# Side-chain swaps in an antibody against a DUF2591 protein

An arginine in a loop, just past the end of a helix, is the landmark of this site on a DUF2591 domain-containing protein from Gammaproteobacteria. The binder is an antibody Fv with chains VH and VL. Every structure and every effect on binding described here is computed, not measured.

Target sequence: MAAYNLHIKRENEILDSEWLAICAQDKTLSVQHVAIAINPQTGEKIEISTPNSCVWTSPASCNKYYFSYFNGRITFGSDEIQVNKAKEIAKLLRAKVVGDEGEEY

Starting antibody: VH: QVELVQSGAEVKKPGESLKISCKGSGYSIILQWMGWVRQAPGKGLEWMGEIVMVLSRIEYSPSFQGQVTISADKSISTAYLQWSSLKASDTAMYYCARMSNGWDDLDYWGQGTLVTVSS VL: DIALTQPASVSGSPGQSITISCTGTSSDDRIYKSLSWYQQHPGKAPKLMIYELSKRPSGVSNRFSGSKSGNTASLTISGLQAEDEADYYCSSYVDSGNYFVFGGGTKLTVL

A model of the two together, with the target as the first chain:
């Protein structure tokens, strides 16, 4: 099955400057310029450019979760713990957490 | 832990300028929406506007747009409310308050700053 | 255009239950989801008593409860006590304009 993604989105585009300001001030967030992926067929590590991407480190578990800024919105996976963090960020931005069909979370 | 400490009472004359402050402490107040509430003597509460310091974003109530200036200095976790020319009708208690994680309720309030404007 | 209307005053005797109403001019259910109630004693800052229509913050007595019917929200105080004598305000956040609206306030007198 294809992975299901969620988005922090608002009627007016979210500016990259707003996103980066949040990432700079929230100590649990860290801007990540590249991501490391593993090729599932070869096991090879691949560097992928991720401008304006941010890693959230959960204070409770130290697990890492990824937020990607693109085209005026912030995209992330559907993990429940990350959804809760995304809602906090959305409230700062006066935005909403939505699915690909616009369904509100 | 969360505290909002406001500047002291002011006695002013019409036409004078004024800037009052609200200092937040405890945790990352810079990442919180906070706003200003007016209460004229013997009257109810009125929302004036709000700011979130991390984004330098300010929203004014329609009734107060152009009447006051909301600002902040995030390096000292302090928000401001400012008049360029006070009127007698500006006599009121002014509160700052924090919005609870953007849930649109006001869970922490400053102690208030009484502003008296009289000739 | 959204307004919240409260009675100017209500009164009750110790031990009774009283209800303070807050009636909106809008049928938009979203403004009632964010409806909150504040208690203010003379000379003091307001204190949040009810948020999200019916939820109580930690430390607020379960004598205080919130509900709604139609466009009217209600704060109910059971087992009325002398210290409940205060002003009470309802409030809601208007998402479309990014501002709070407060009701005009209700003075509760405990006789």
């Amino acid at each position: 099955m294809a992975a299901y993604n969620l988005h922090i989105k608002r009627e007016n585009e979210i500016l990259d400057s707003e996103w980066l300001a949040i990432c700079a001030q929230d100590k649990t967030l860290s801007v990540q310029h590249v991501a490391i992926a593993i090729n599932p067929q070869t096991g090879e590590k691949i560097e992928i450019s991720t401008p304006n991407s941010c890693v959230w480190t959960s204070p409770a578990s130290c697990n890492k979760y990824y937020f990607s800024y693109f085209n005026g919105r912030i995209t992330f996976g559907s993990d429940e713990i990350q959804v809760n963090k995304a809602k906090e960020i959305a409230k700062l931005l006066r935005a909403k957490v939505v699915g690909d069909e616009g369904e509100e979370y | 832990q969360v505290e909002l400490v406001q500047s002291g009472a002011e006695v002013k004359k019409p036409g004078e300028s004024l800037k009052i402050s609200c200092k937040g402490s405890g945790y990352s107040i810079i990442l919180q929406w906070m706003g200003w509430v007016r209460q004229a003597p013997g009257k109810g509460l009125e929302w004036m506007g709000e700011i979130v310091m991390v984004l330098s974003r300010i929203e004014y109530s329609p009734s107060f747009q152009g009447q006051v200036t909301i600002s902040a200095d995030k390096s000292i976790s302090t928000a401001y409310l400012q008049w360029s020319s006070l009127k007698a009708s500006d006599t009121a208690m002014y509160y700052c308050a924090r919005m609870s994680n953007g849930w649109d309720d006001l869970d922490y309030w400053g102690q208030g700053t009484l502003v008296t404007v009289s000739s | 255009d959204i307004a919240l209307t409260q009675p100017a005053s209500v009164s009750g005797s110790p031990g009774q239950s009283i209800t303070i109403s807050c009636t909106g001019t809008s049928s938009d259910d979203r403004i009632y989801k964010s409806l909150s109630w504040y208690q203010q004693h003379p000379g003091k800052a307001p204190k949040l008593m009810i948020y999200e229509l019916s939820k109580r913050p930690s430390g607020v007595s379960n004598r205080f409860s919130g509900s709604k019917s139609g466009n009217t929200a209600s704060l109910t105080i059971s087992g009325l006590q002398a210290e409940d004598e205060a002003d009470y305000y309802c409030s809601s956040y208007v998402d479309s304009g990014n501002y709070f609206v407060f009701g005009g306030g209700t003075k509760l007198t405990v006789l």

Numbering runs sequentially along each chain and follows no antibody scheme. Each mutant is made from the parent sequence, meaning the best design so far, and is compared with it.

## 1. VH W33H

Can histidine stand in for VH Trp33 in CDR-H1?

Result: The mutant ranks worse and is set aside. The tryptophan hydrogen-bonds to the backbone of target Lys91 and Leu92 and rests against target Leu92 and Arg94. With histidine, the antibody cannot be placed reliably, so its contacts are unknown. The smaller ring probably cannot supply the same combination of reach and surface.

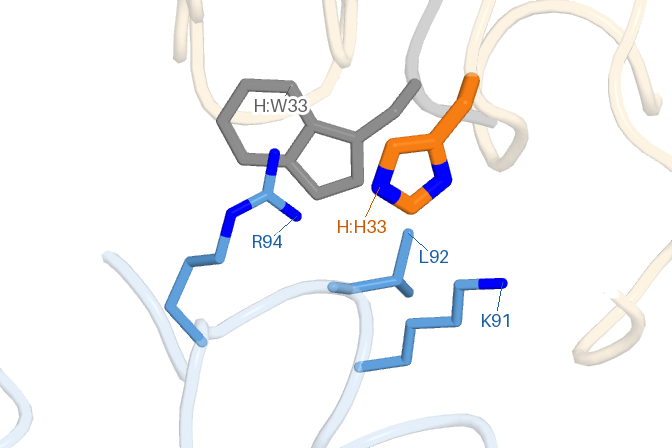
VH W33H near target Lys91, Leu92 and Arg94, with the old side chain in gray, the new one in orange and target residues in blue. Dashes in these pictures mark polar contacts in a single prediction; the text counts only contacts that most of the models share.

## 2. VH G102F

What happens when VH Gly102 in CDR-H3 becomes phenylalanine?

Result: The swap is predicted to stabilize the complex and enters the parent sequence. Glycine only grazes target Lys91, whereas phenylalanine lies against target Glu88 on the same helix. Even a charged residue such as glutamate has a hydrocarbon stem, and covering it may explain the gain.

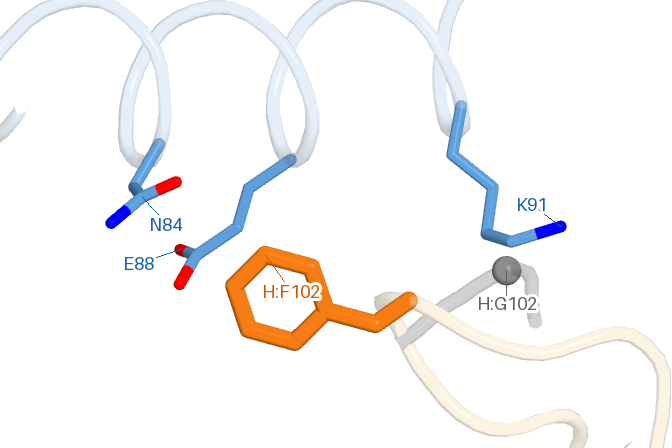
VH G102F with target Asn84, Glu88 and Lys91, the old binder overlaid on the new pose.

## 3. VH S100T

How does threonine compare with serine at VH position 100 in CDR-H3?

Result: It ranks far worse, so serine stays. VH Ser100 makes only marginal contact with target Lys91, and the mutant yields no dependable model of the complex. The contacts do not explain so large a loss, though a branch next to the backbone might disturb the loop's shape.

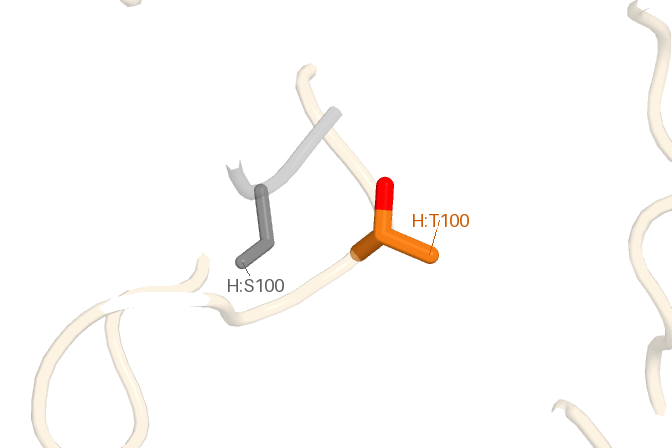
VH S100T, with the mutant overlaid on the earlier design's pose and no target residue near enough to draw.

## 4. VH M99Q

What follows from replacing VH Met99 in CDR-H3 with glutamine?

Result: This mutant ranks better and becomes the parent sequence. Methionine scarcely meets target Arg94, while glutamine hydrogen-bonds to target Lys91 and Arg94. Nearby, VH Phe102 gains contact with target Lys87, and VH Trp103 gains a backbone hydrogen bond to target Lys91. An amide of similar length seems to suit these polar neighbors and may help seat the loop.

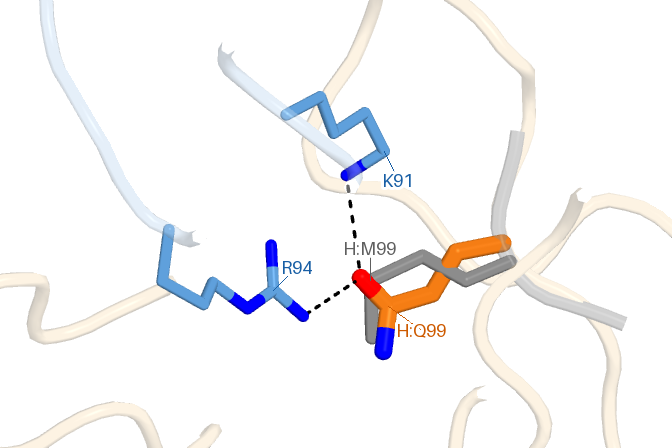
VH M99Q beside target Lys91 and Arg94.

## 5. VH S28N

Does it matter whether VH position 28, in CDR-H1, holds serine or asparagine?

Result: Asparagine is predicted to stabilize the complex and is carried forward. Serine has no consistent contact with the target, and asparagine just brushes target Gln25. The longer polar side chain may help at the rim, but so faint a contact is not a full explanation.

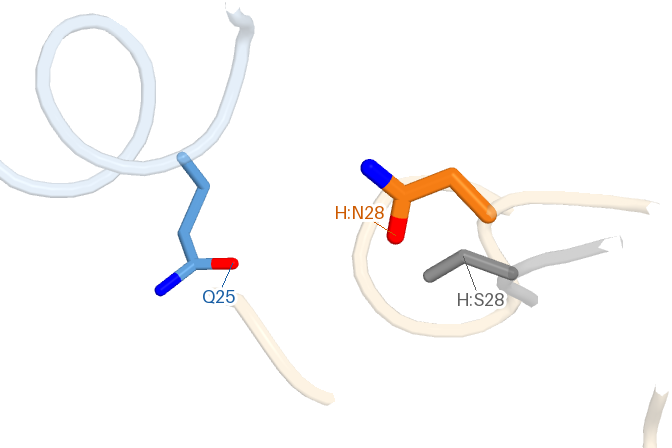
VH S28N beside target Gln25.

## 6. VH D104Q

How does the design fare with glutamine in place of VH Asp104 in CDR-H3?

Result: It ranks worse, and aspartate is retained. A salt bridge to target Lys91 dwindles to a glancing contact. VH Trp103 also loses its backbone hydrogen bond to that lysine, and VH Trp33 its packing against target Leu92. The negative charge appears to help hold CDR-H3 against the helix.

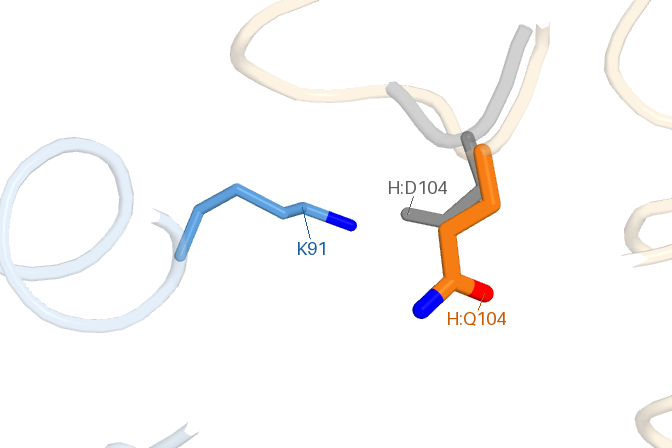
VH D104Q beside target Lys91.

## 7. VH N101W

What does tryptophan do in place of VH Asn101 in CDR-H3?

Result: The swap is predicted to destabilize the complex and is dropped. Asparagine lightly touches target Glu88 and Lys91, while tryptophan presses against Glu88. That added packing does not account for the outcome. The large ring may carry a cost in loop shape, especially next to VH Phe102.

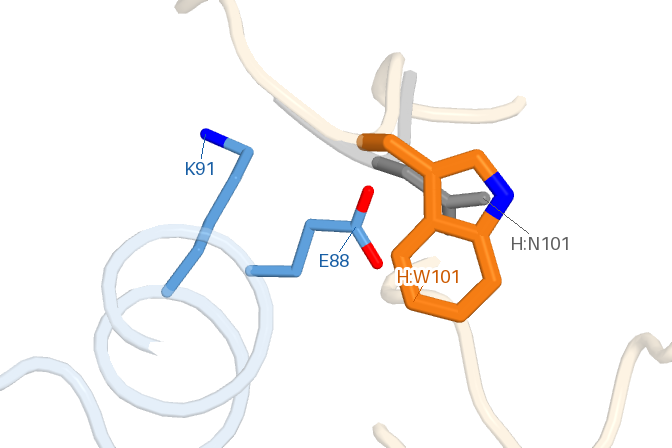
VH N101W with target Glu88 and Lys91.

## 8. VL D95E

What is the effect of lengthening VL Asp95, in CDR-L3, to glutamate?

Result: The ranking is about the same, and the parent sequence stands. Either acid forms a salt bridge with target Lys96, whose flexible side chain probably accommodates the difference in length. VL Asn98 loses its contact with target Arg94 at no evident net cost.

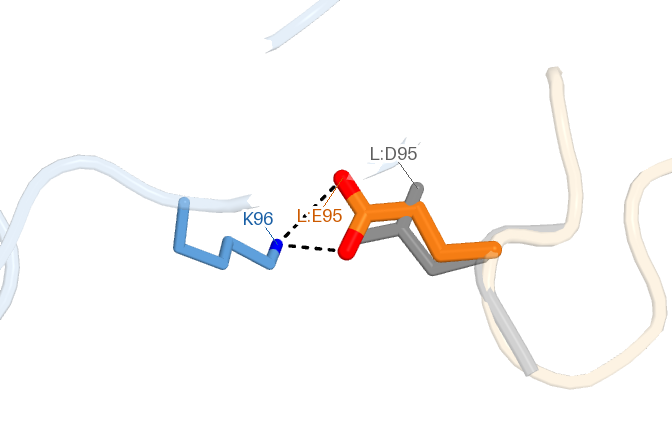
VL D95E beside target Lys96.

## 9. VH D104I

How does a hydrophobic isoleucine compare with VH Asp104?

Result: The mutant ranks worse and is not kept. Isoleucine lies against target Lys91 but cannot form the salt bridge. The backbone hydrogen bond from VH Trp103 disappears again, as does the contact of VL Asn98 with target Arg94. Since polar and hydrophobic replacements both fall short, charge is the likely requirement here.

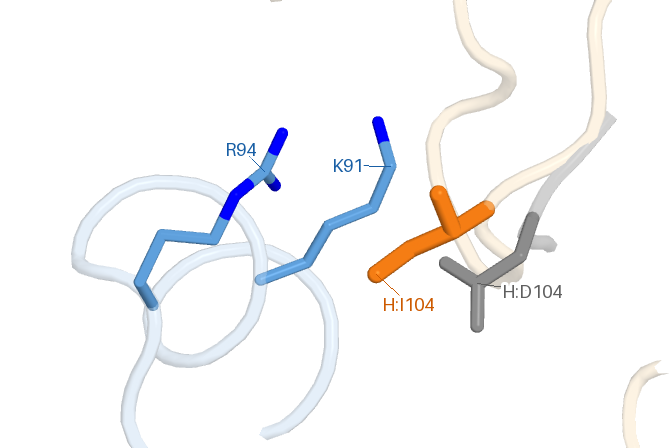
VH D104I with target Lys91 and Arg94.

## 10. VH L31T

What happens when VH Leu31 in CDR-H1 becomes threonine?

Result: This swap is predicted to destabilize the complex greatly, so leucine remains. Leucine spans target Gln25 and Asp26, but threonine reaches only Gln25. Contacts in CDR-H2 change too: VH Val54 leaves target Ile22, and VH Val52, Val54 and Leu55 meet target Leu92. The shorter, more polar residue may let the antibody settle into a less favorable position.

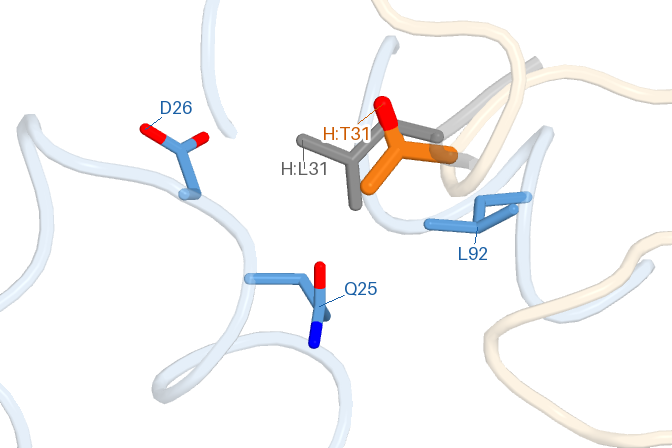
VH L31T with target Gln25, Asp26 and Leu92.

## 11. VH S100W

How does the complex respond to tryptophan in place of VH Ser100?

Result: It ranks worse, leaving the parent sequence unchanged. Despite its size, tryptophan only skims target Lys91, as serine does. Salt bridges appear between VH Asp104 and target Arg94 and between VL Arg30 and target Glu104, but VH Trp103 loses its backbone hydrogen bond to target Lys91. Together with the threonine mutant, this suggests that the loop prefers a small, unbranched residue here.

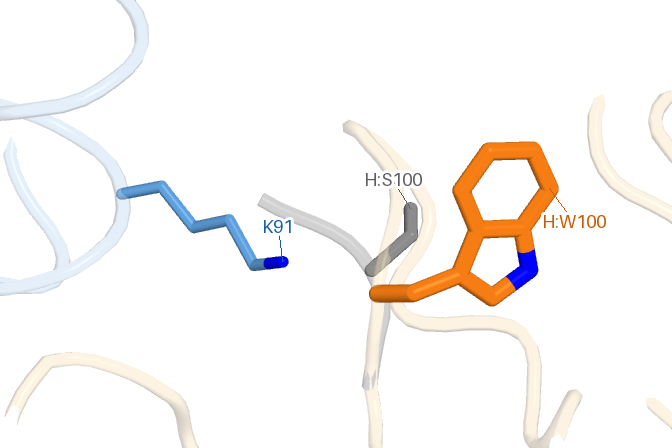
VH S100W beside target Lys91.

## 12. VH W33D

What comes of replacing VH Trp33 with negatively charged aspartate?

Result: The mutant ranks far worse and is discarded. Aspartate forms a salt bridge with target Arg94 but gives up the ring's packing and its hydrogen bonds to the target backbone. Hydrogen bonds also vanish from VH Arg57 to target Leu93, VH Gln99 to target Arg94, and VH Trp103 to target Lys91. Taken with the histidine mutant, this points to the full indole ring as a support for the surrounding interface.

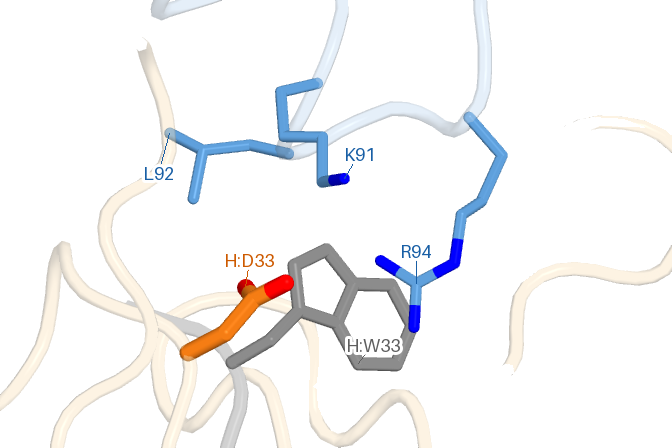
VH W33D with target Lys91, Leu92 and Arg94.

## 13. VH Q99L

How does leucine compare with the glutamine now at VH position 99?

Result: Leucine is predicted to destabilize the complex, so glutamine stays. In the current parent sequence, glutamine rests against target Lys91 and hydrogen-bonds to target Arg94, while leucine hardly reaches either. Methionine also ranks below glutamine, which supports a role for the amide.

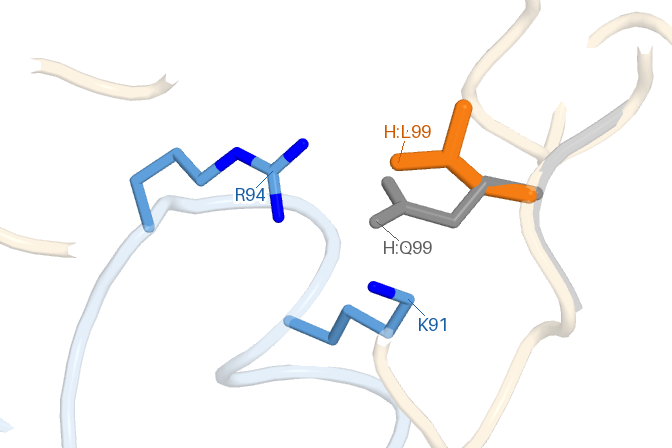
VH Q99L beside target Lys91 and Arg94.

## 14. VH L31V

Can valine, a shorter hydrophobic residue, take the place of VH Leu31?

Result: It ranks worse and is not adopted. Like threonine, valine keeps contact with target Gln25 and loses target Asp26. Leucine's reach therefore seems to matter, and the heavier penalty for threonine suggests that polarity adds a further cost.

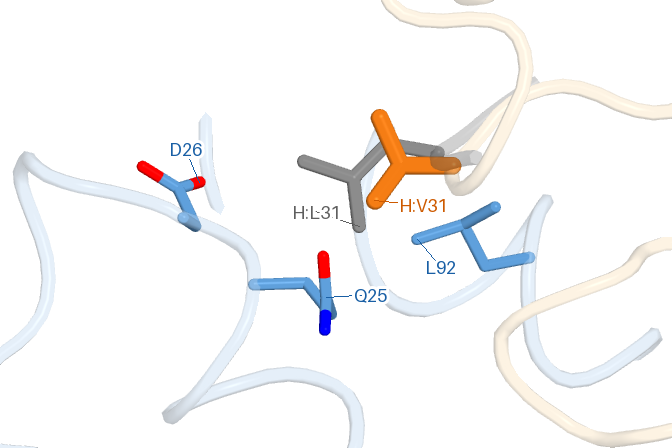
VH L31V with target Gln25, Asp26 and Leu92.

## 15. VL K33E

What does a charge reversal from lysine to glutamate do at VL position 33 in CDR-L1?

Result: The ranking is essentially unchanged, and lysine is kept. Neither residue makes lasting contact with the target, which probably explains the indifference. VL Arg30 comes near the like-charged target Lys96, as it also does in VH D104Q, D104I and S100W, so that approach alone is unlikely to explain their losses.

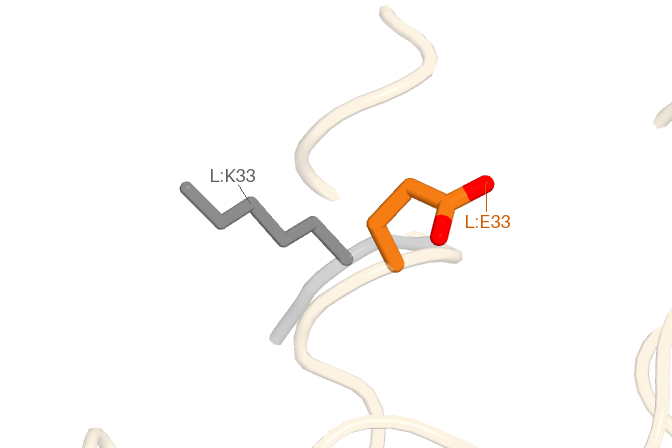
VL K33E, with no target residue near enough to draw.

## The best design

The best design carries VH S28N, M99Q and G102F, with VL unchanged. It ranks far better than the starting antibody, and its interface is predicted with confidence.

Final antibody: VH: QVELVQSGAEVKKPGESLKISCKGSGYNIILQWMGWVRQAPGKGLEWMGEIVMVLSRIEYSPSFQGQVTISADKSISTAYLQWSSLKASDTAMYYCARQSNFWDDLDYWGQGTLVTVSS VL: DIALTQPASVSGSPGQSITISCTGTSSDDRIYKSLSWYQQHPGKAPKLMIYELSKRPSGVSNRFSGSKSGNTASLTISGLQAEDEADYYCSSYVDSGNYFVFGGGTKLTVL

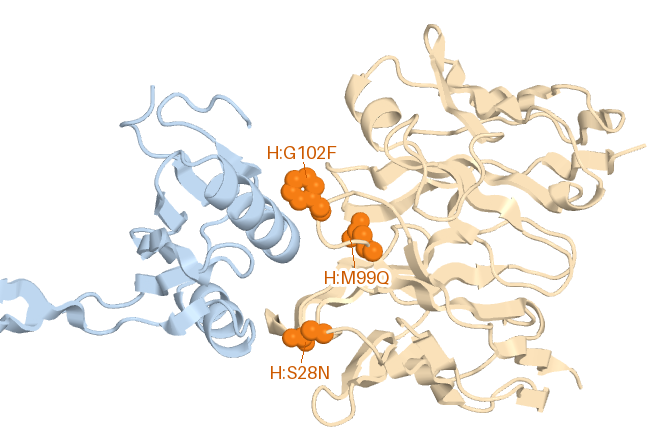
The whole final complex, with the target in pale blue, the binder in pale orange and the side chains changed by VH S28N, M99Q and G102F as orange spheres.

## What this target wants from a binder

The predictions favor a binder that surrounds target Lys91 through Arg94. Tryptophan at VH 33 supplies packing and hydrogen bonds to the backbone, an amide at VH 99 engages target Arg94, and an acid at VH 104 pairs with target Lys91. VH Glu50 and VL Tyr93 also meet the arginine, though no mutant tests them.

Around this center, the models favor phenylalanine at VH 102 against target Asn84, Lys87 and Glu88, leucine at VH 31 across target Gln25 and Asp26, and asparagine at VH 28. Either acid serves at VL 95 opposite target Lys96. The hydrophobic VH Val54 and Leu55, also untested, cover the helix around target Ile22.

The predictions argue against shrinking VH Trp33 or Leu31, neutralizing VH Asp104, making VH 99 hydrophobic, or enlarging VH Ser100 or Asn101. A new salt bridge or extra packing is not enough to recommend a swap, particularly when existing hydrogen bonds are lost along the way.